The starting design was an 82-residue minibinder set against glycosyltransferase 1 domain-containing protein 1 from Amniota, possibly a single domain of that protein.

Target sequence: MQPTKPHAKDKIYVQSQGIATVPNTAFNWNTFLQCSEINQSADNLHVFLLICGLRQVKDPLYLVDAFSEWHQEEANVYMVIVGPEVDPVFTREVKAKVKRSPGVRLIREMAQEDLHAVMKNCFALVNSSVSEGMSAAILEAMDLEVPVLARNIPGNAAVVKHEVTGLLFSDPQEFVQLAKRLVSDPALEKKIVANGKEYVRKYHSWQEERQTYRQLVRTLERSTED

Starting binder sequence: PPPSVTFTVDDDDGIDPEAERTLREAEASPYLSPYAQRLAALFGELIAAASSPRLARKIRRILAQMFRSLEASGRLFGAAAR

Computed backbone of the complex, before any changes:
Amino acid sequence: MQPTKPHAKDKIYVQSQGIATVPNTAFNWNTFLQCSEINQSADNLHVFLLICGLRQVKDPLYLVDAFSEWHQEEANVYMVIVGPEVDPVFTREVKAKVKRSPGVRLIREMAQEDLHAVMKNCFALVNSSVSEGMSAAILEAMDLEVPVLARNIPGNAAVVKHEVTGLLFSDPQEFVQLAKRLVSDPALEKKIVANGKEYVRKYHSWQEERQTYRQLVRTLERSTED
Amino acid sequence: PPPSVTFTVDDDDGIDPEAERTLREAEASPYLSPYAQRLAALFGELIAAASSPRLARKIRRILAQMFRSLEASGRLFGAAAR
């Protein structure tokens, strides 16, 4: 045990905010599907959810052509893009492209609890960003036990380990191949979901943050008694 | 990187009046963000369990600083930004 430095006047503590998902229990998935113009039964449906603000770096259109081609083979797969209209010019481009893309939908931003409910009901969470620090949506999906398919960029690779906690793709063709594999392989799905949940619990959970604060208070209690 | 809270643990002679006002306003608000609500609930438990009034005041000061950190980054009220 190293001795503490004497006479430290202030320590600045920086504590990362832990992930805690709170899906709205009153959320109606069928209403969401109707608003998204998806008319399929839940048993046959695979919704791939892409959550981002509509801005260039998020690159929400990256997978659209490949996904639309897959949808024309398999009518039960849909991609739903959700998020605020951050860049007005780019948003017009996204709206126009999505409108002419079979199997792809664009939905306006929603309350956090509703978004968590959408995540919980979707088949997989998708990230196609060119650059990410650390995606909150990926961590939330892991917490909600939802498989993640993420573009292989440094920020995503820092939290997603390929075939362990999720699937990493380097181009749209690889994305479709991995997505098809995930649909057809329940053992892979269960494995990556279980591992992702454990990763978030261990390194990014509110429960770990709570314990950090409890330990801080115990330390203060001992110092105050002295 | 995930968003964070910043705070200090100091020994000055009491609660910063500005931080205390911010905390009281937040505690009365029905619009606290979900994260701020979790912090308030946890720190309320820690304050109630504190072995002395001095410790309780230190814990409350930490919470007040956390709320100022959230306010400065727009995370004290409403849903978190994406």
């Amino acid at each position: 045990m190293q001795p503490t430095k004497p006479h430290a006047k202030d320590k600045i503590y920086v504590q990362s905010q832990g992930i805690a998902t709170v899906p709205n229990t009153a959320f109606n998935w069928n209403t969401f599907l109707q608003c998204s113009e998806i008319n399929q039964s839940a048993d046959n449906l695979h919704v791939f959810l892409l959550i981002c603000g509509l801005r260039q770096v998020k690159d929400p259109l990256y997978l659209v052509d490949a996904f639309s081609e897959w949808h024309q083979e398999e009518a039960n797969v849909y991609m739903v893009i959700v998020g605020p209209e951050v860049d007005p010019v780019f948003t017009r481009e996204v709206k126009a492209k999505v409108k002419r893309s079979p199997g792809v939908r664009l939905i306006r931003e929603m309350a956090q609890e509703d978004l968590h409910a959408v995540m919980k009901n979707c088949f997989a969470l998708v990230n196609s960003s060119v650059s990410e620090g650390m995606s909150a949506a990926i961590l939330e999906a892991m917490d909600l036990e939802v498989p993640v398919l993420a573009r292989n960029i440094p920020g995503n690779a820092a939290v997603v380990k390929h075939e362990v906690t999720g699937l990493l793709f380097s181009d749209p063709q690889e994305f479709v191949q991995l997505a098809k594999r995930l649909v057809s392989d329940p053992a892979l799905e269960k494995k990556i979901v279980a591992n992702g949940k454990e990763y978030v619990r261990k390194y990014h959970s509110w429960q770990e943050e709570r314990q950090t604060y409890r330990q801080l208070v115990r330390t203060l209690e001992r110092s105050t008694e002295d | 990187p995930p968003p964070s809270v910043t705070f200090t643990v100091d020994d000055d002679d009491g609660i910063d009046p500005e931080a205390e006002r911010t905390l009281r306003e937040a505690e009365a608000s029905p619009y606290l963000s979900p994260y701020a609500q979790r912090l308030a609930a946890l720190f309320g438990e820690l304050i109630a369990a504190a072995s002395s009034p001095r410790l309780a005041r230190k814990i409350r000061r930490i919470l007040a600083q956390m709320f100022r950190s959230l306010e400065a980054s727009g995370r004290l009220f409403g849903a978190a930004a994406r």

All structures and outcomes described here were computed rather than measured, so any effect on binding, however reasonable it looks, remains a prediction.

The binder's N-terminal segment lay along a target strand, with P3, V5 and F7 forming backbone hydrogen bonds to target Q17, Q15 and Y13. Its second helix placed Y35, R38, L39, L42 and F43 over a patch centred on target W206 and Y213. From its third helix, M66, I59 and L55 followed the same target helix from Y213 to E221. At the binder's C-terminus, R82 rested against target I51 and L115 and formed a salt bridge with target E140. Each round mutated the best design so far, called the parent, and was compared with it.

Round 1 made R38K in the second helix, and the ranking did not move. Arginine had touched target A20 and W206, whereas lysine kept only W206. Another long, positive side chain appeared to be an adequate substitute, but with no gain it was not carried forward.

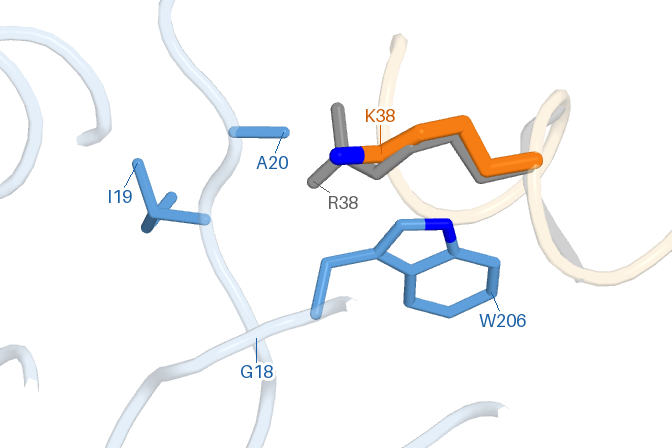
R38K near target G18, I19, A20 and W206, with the old side chain in gray, the new one in orange and target residues in blue. Dashes in these pictures mark polar contacts in a single prediction; the text follows the consensus of the predictions, so the two can differ.

In round 2, A81V ranked about level with the parent. The alanine in the C-terminal tail had no lasting contact, and valine only grazed target R55. A backbone hydrogen bond also appeared between binder V9 and target K11, without evident benefit.

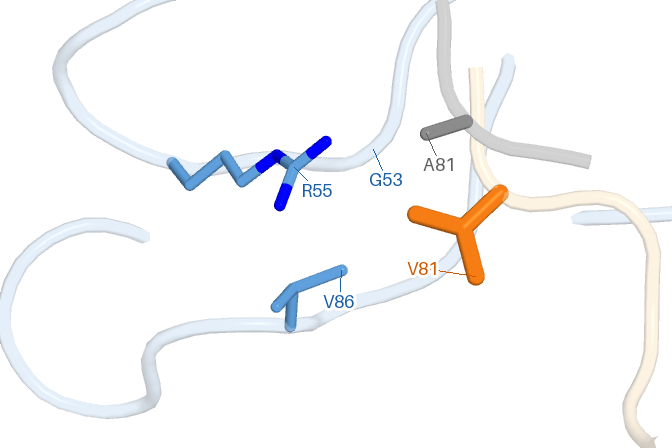
A81V shown with target G53, R55 and V86.

G78R, in round 3, made no appreciable difference. Neither residue at this loop position engaged the target steadily. Binder R82 lost its contact with target L115 and its salt bridge to target E140, which suggested that those interactions contributed little.

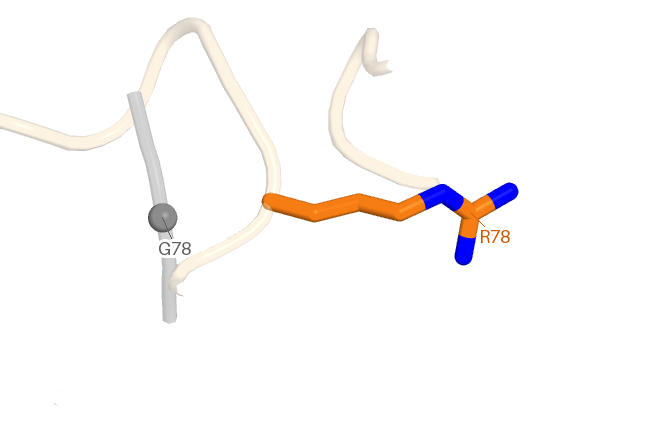
G78R, with no target residue near enough to be drawn.

Round 4 combined F7W/L55I and ranked much as the parent did. On the binder strand, tryptophan kept the phenylalanine's contacts and added target Q15. In the third helix, isoleucine still met target L220 and E221 and also reached T224. Other contacts shifted, with binder K58 replacing V9 against target L220, but the somewhat broader interface brought no advantage.

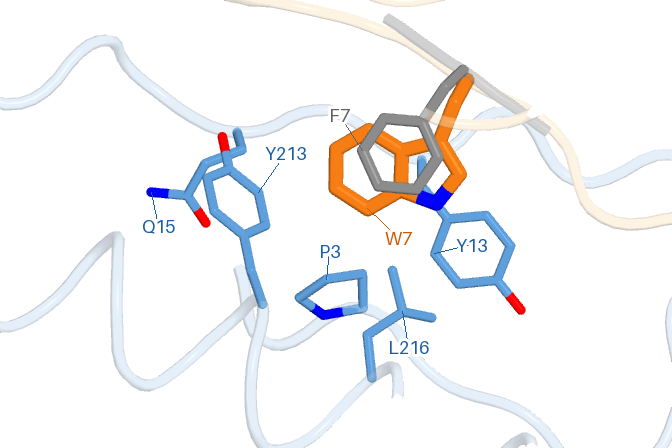
F7W among target Y13, Q15, Y213 and L216.

The ranking was also steady with P1A/K58Q in round 5. Before and after mutation, binder position 1 only brushed target G133 and M134, and position 58 only brushed target T224. Both sat at the rim of the interface, where side-chain identity often matters little.

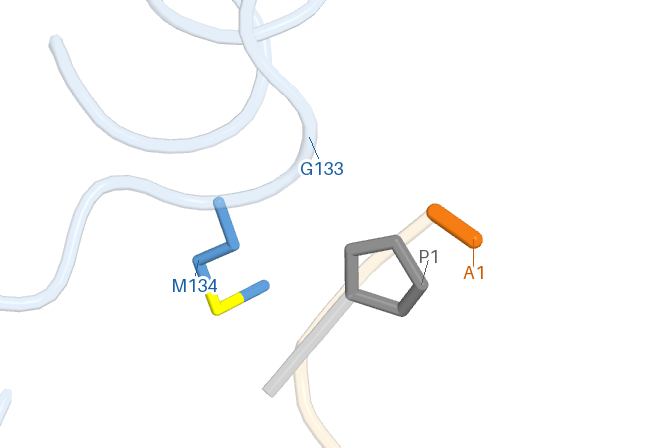
P1A beside target G133 and M134.

Round 6 tested R54E, which ranked neither higher nor lower. This third-helix position stayed in marginal contact with target T224, while binder K58 settled against that threonine. The charge reversal was probably tolerated because neither side chain had a charged partner on the target.

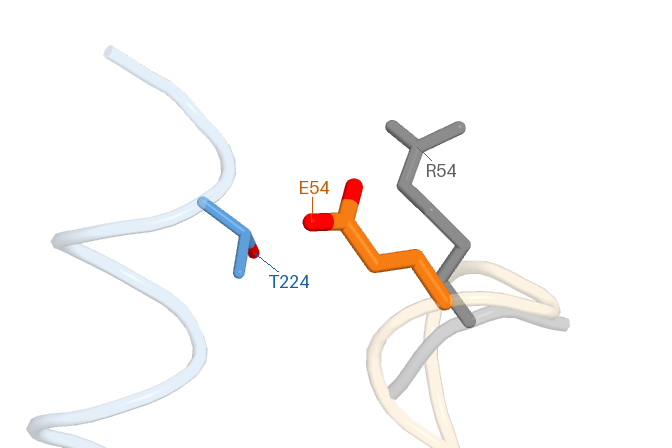
R54E next to target T224.

With I59L in round 7, the design again ranked alongside the parent. Leucine covered target V217 as isoleucine had, as might be expected of similarly sized hydrophobic residues. The hydrogen bond from binder S51 to target E221 disappeared at no apparent cost, and the starting design remained the parent.

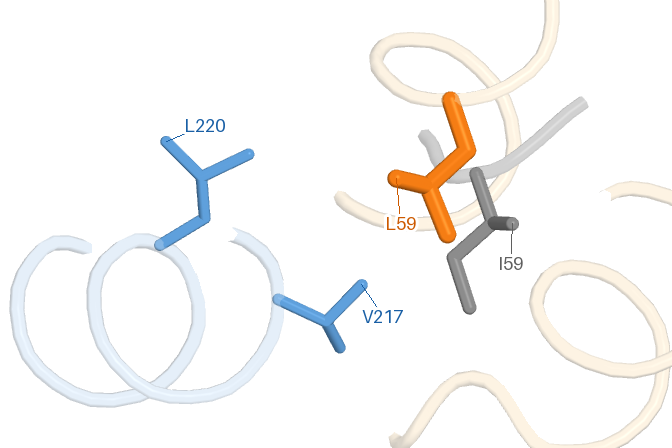
I59L with target V217 and L220.

Round 8 introduced A80E/R82Y in the tail, and the design ranked higher. Binder position 80 remained peripheral, trading a faint contact with target Q112 for faint ones with Q17 and A136. At position 82, tyrosine gave up the salt bridge to target E140, kept target I51 and L115, and also nestled against target C52, V82, G83, P84 and E109. Its backbone formed hydrogen bonds with target G53 and R55, and its side chain with the backbone of target M110.

This largely hydrophobic site plausibly suited an aromatic ring with a polar tip better than a flexible, charged arginine, although this round could not separate the two mutations. Both were carried into the new parent.

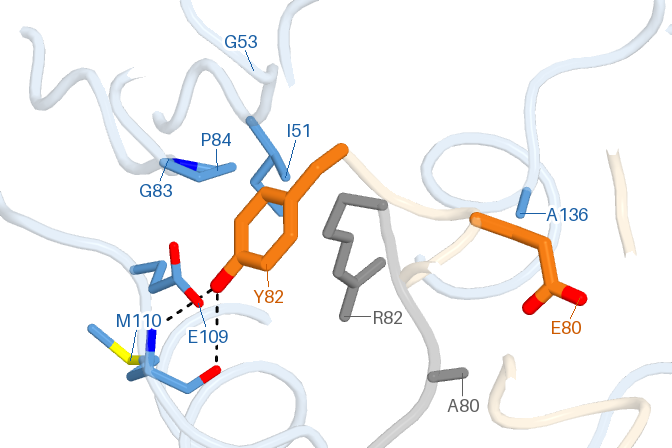
R82Y and A80E with target I51, G53, G83, P84, E109, M110 and A136.

Round 9 introduced Y35R in the second helix, and the design ranked lower. Tyrosine had lain against target Q17, W206 and E209 and hydrogen-bonded to E209. Arginine formed a salt bridge with that glutamate and hydrogen bonds to the backbone of target Q15 and S16, but it left W206. Binder R75 also lost its hydrogen bond to target Q17. The new polar interactions apparently did not make up for aromatic packing on the tryptophan, and the mutation was dropped.

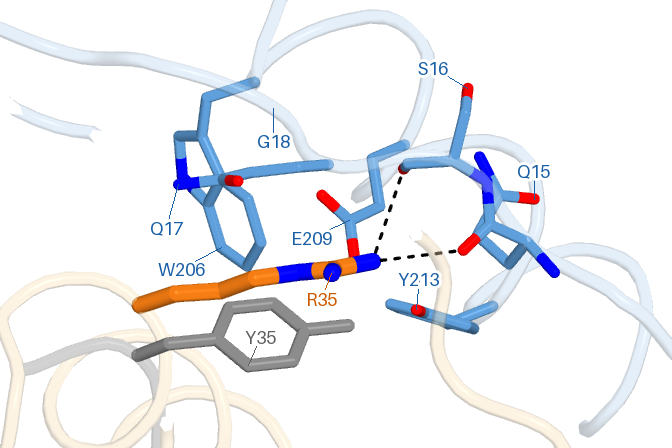
Y35R among target Q15, S16, Q17, W206 and E209.

P34H/E80I, in round 10, ranked below the parent. Histidine kept the proline's contact with target Q112 and added a hydrogen bond to target E113. Isoleucine settled against target P84, whereas the glutamate had only skimmed Q17 and A136. Meanwhile binder Y82 lost touch with target C52, G83 and P84. Isoleucine may have crowded the tyrosine, or removing proline may have disturbed the second helix, but neither mutation was tested alone and neither was kept.

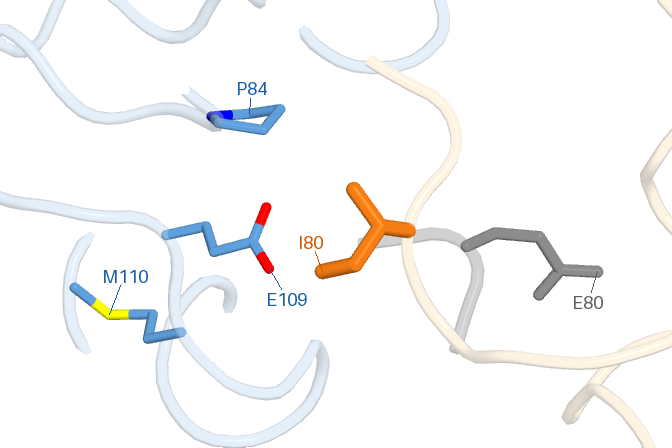
E80I near target P84, E109 and M110.

In round 11, F7R left the ranking essentially unchanged. Phenylalanine had paired with target Y13 through its backbone and packed among target Y13, Y213 and L216, while arginine made only glancing contact with target K11, I12 and Y13. Binder P2, P3 and T8 lost interactions as well. The contacts did not explain why so much loosening was tolerated, and the parent retained F7.

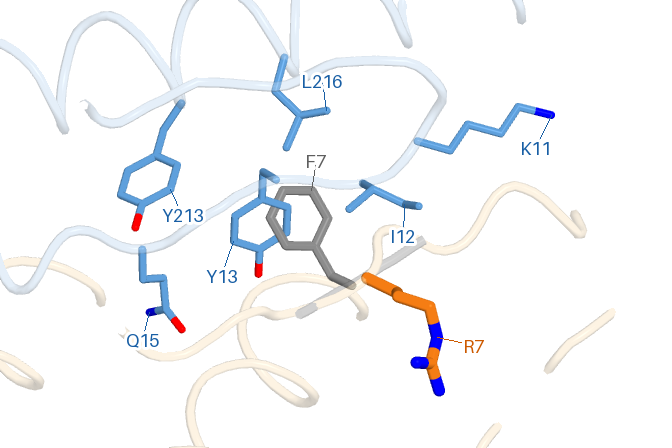
F7R with target K11, I12, Y13, Y213 and L216.

Round 12 paired V5I/Y82R, which lowered the ranking. Isoleucine preserved the valine's backbone hydrogen bond to target Q15. Arginine regained the salt bridge with target E140 but, of the tyrosine's contacts, held only target L115. Along the binder's N-terminal segment, V9 gained a hydrogen bond to target K11 and T8 left target I12. Loss of the tyrosine seemed the likelier cause, though a cost from V5I could not be excluded.

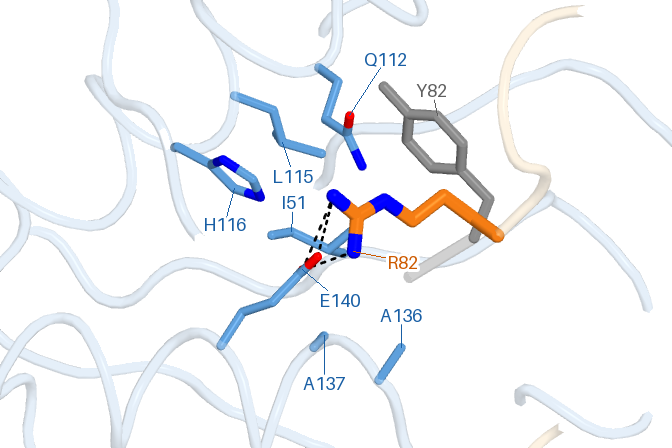
Y82R shown with target I51, L115, A136, A137 and E140.

T8Q/L55K ranked on a par with the parent in round 13. Glutamine lay against target I12 as threonine had. Lysine gave up the leucine's packing on target L220 but hydrogen-bonded to the backbone of target L220, E221 and T224, perhaps an even exchange near the end of that helix. Binder Y82 swapped target G83 and P84 for A136 and A137, so the ring seemed to have some freedom in its site.

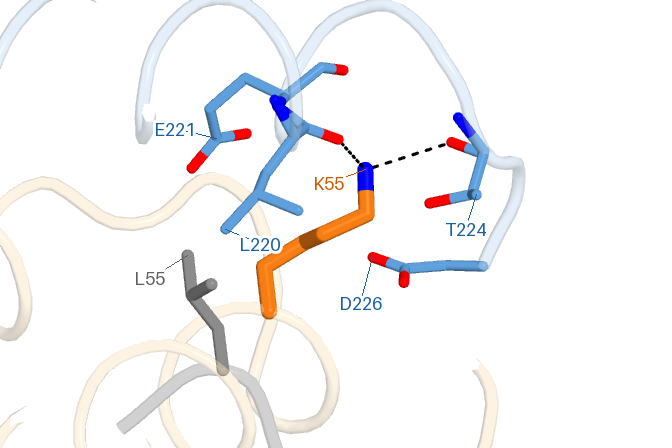
L55K beside target L220, E221, T224 and D226.

Round 14 made R38D, and the design ranked lower. In the parent, arginine hydrogen-bonded to the backbone of target G18 and touched target A20 and W206. Aspartate kept only W206, and binder Y82 also lost target C52, G83 and E109. Lysine had lost A20 without penalty in the earlier parent, so the position probably depended more on length or positive charge than on that particular contact.

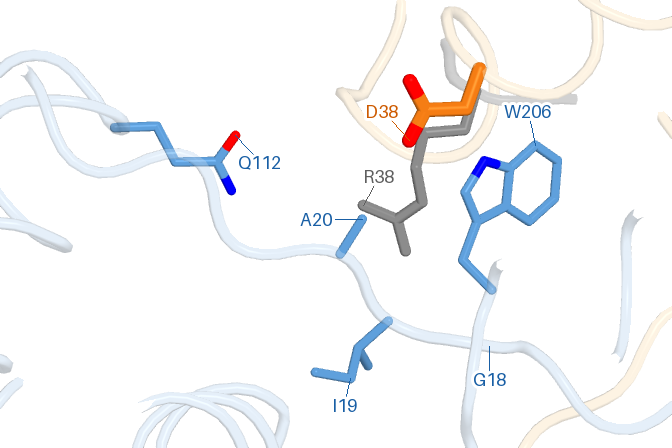
R38D near target G18, I19, A20, Q112 and W206.

In round 15, Y82V ranked lower than the parent. Valine made no stable contact with the target, forfeiting both the tyrosine's packing and its hydrogen bonds to target G53, R55 and M110. This single mutation isolated the importance of binder Y82 and supported the reading of rounds 8 and 12. A small hydrophobic side chain was apparently not enough to hold the tail in this site.

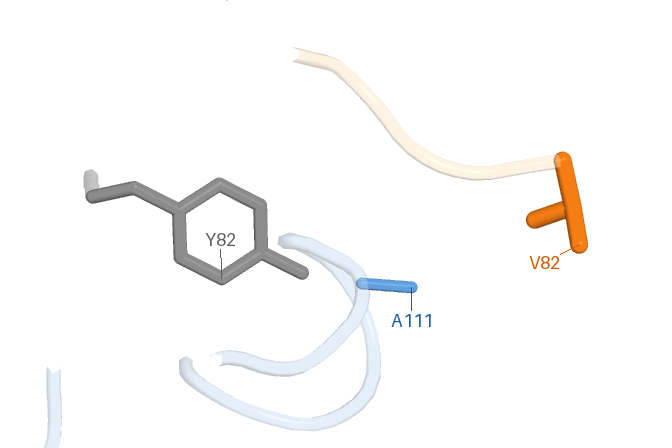
Y82V shown with target A111.

No real change in rank followed I59Q in round 16. Glutamine rested on target V217, just as isoleucine and leucine had. The contact seemed to need only a medium-sized side chain, whether or not its tip was polar.

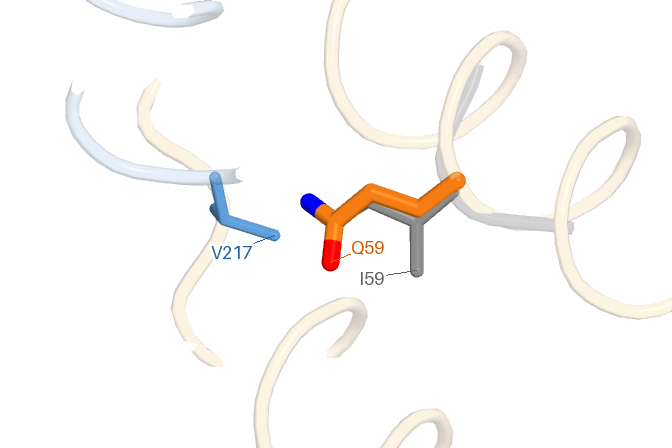
I59Q next to target V217.

Round 17 placed A79D in the tail, and the design ranked far higher, becoming the new parent. Alanine had made no persistent contact. Aspartate lay near target E140, a pairing of like charges that would ordinarily be unfavorable, and binder E80 came to rest against target A136. These contacts did not account for so large a gain. Aspartate may have favored a tail conformation that suited binder Y82, but this was conjecture.

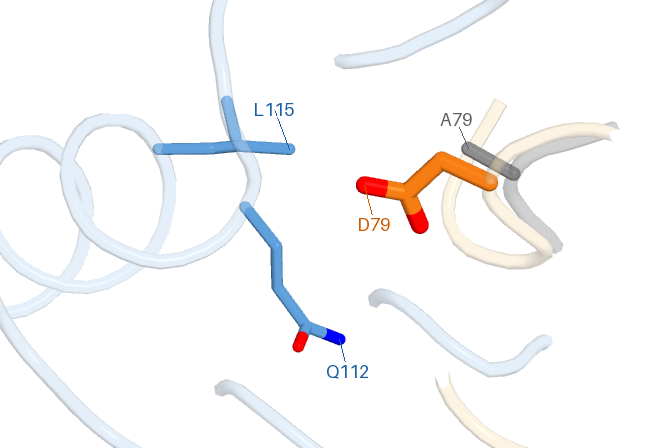
A79D with target Q112 and L115.

The best design overall was the product of round 17, carrying A79D/A80E/R82Y. It ranked far higher than the starting design, and its interface was predicted with confidence.

Final binder sequence: PPPSVTFTVDDDDGIDPEAERTLREAEASPYLSPYAQRLAALFGELIAAASSPRLARKIRRILAQMFRSLEASGRLFGDEAY

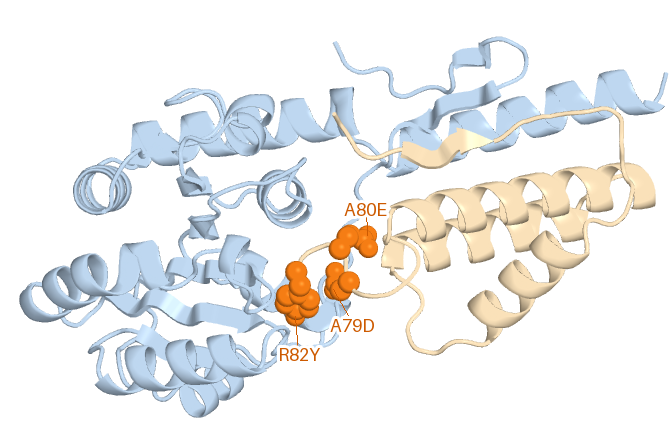
The whole final complex, with the target in pale blue, the binder in pale orange and the side chains of A79D/A80E/R82Y as orange spheres.

Taken together, the predictions favored a binder that covered the target's W206 and Y213 patch while filling the site lined by target I51, P84, M110 and L115. For that site they favored tyrosine at binder position 82, with a ring for packing and a hydroxyl for the target backbone. Aspartate at binder position 79 was strongly preferred to alanine, for reasons the contacts left open, and glutamate at 80 accompanied the gains without being tested alone. At the patch, the preference was for tyrosine at binder position 35 and a long, positive residue at 38. Binder L39, L42, F43 and M66 supplied the surrounding hydrophobic packing but were never varied.

The binder strand paired with the target in the best design, yet F7 tolerated very different replacements, and third-helix positions 54, 55, 58 and 59 were also permissive. The changes to avoid, according to the predictions, were arginine at binder position 35, aspartate at 38, valine and probably arginine at 82, and the P34H/E80I pair. At both 35 and 82, designs with a well-packed tyrosine ranked higher than those with a salt-bridging arginine.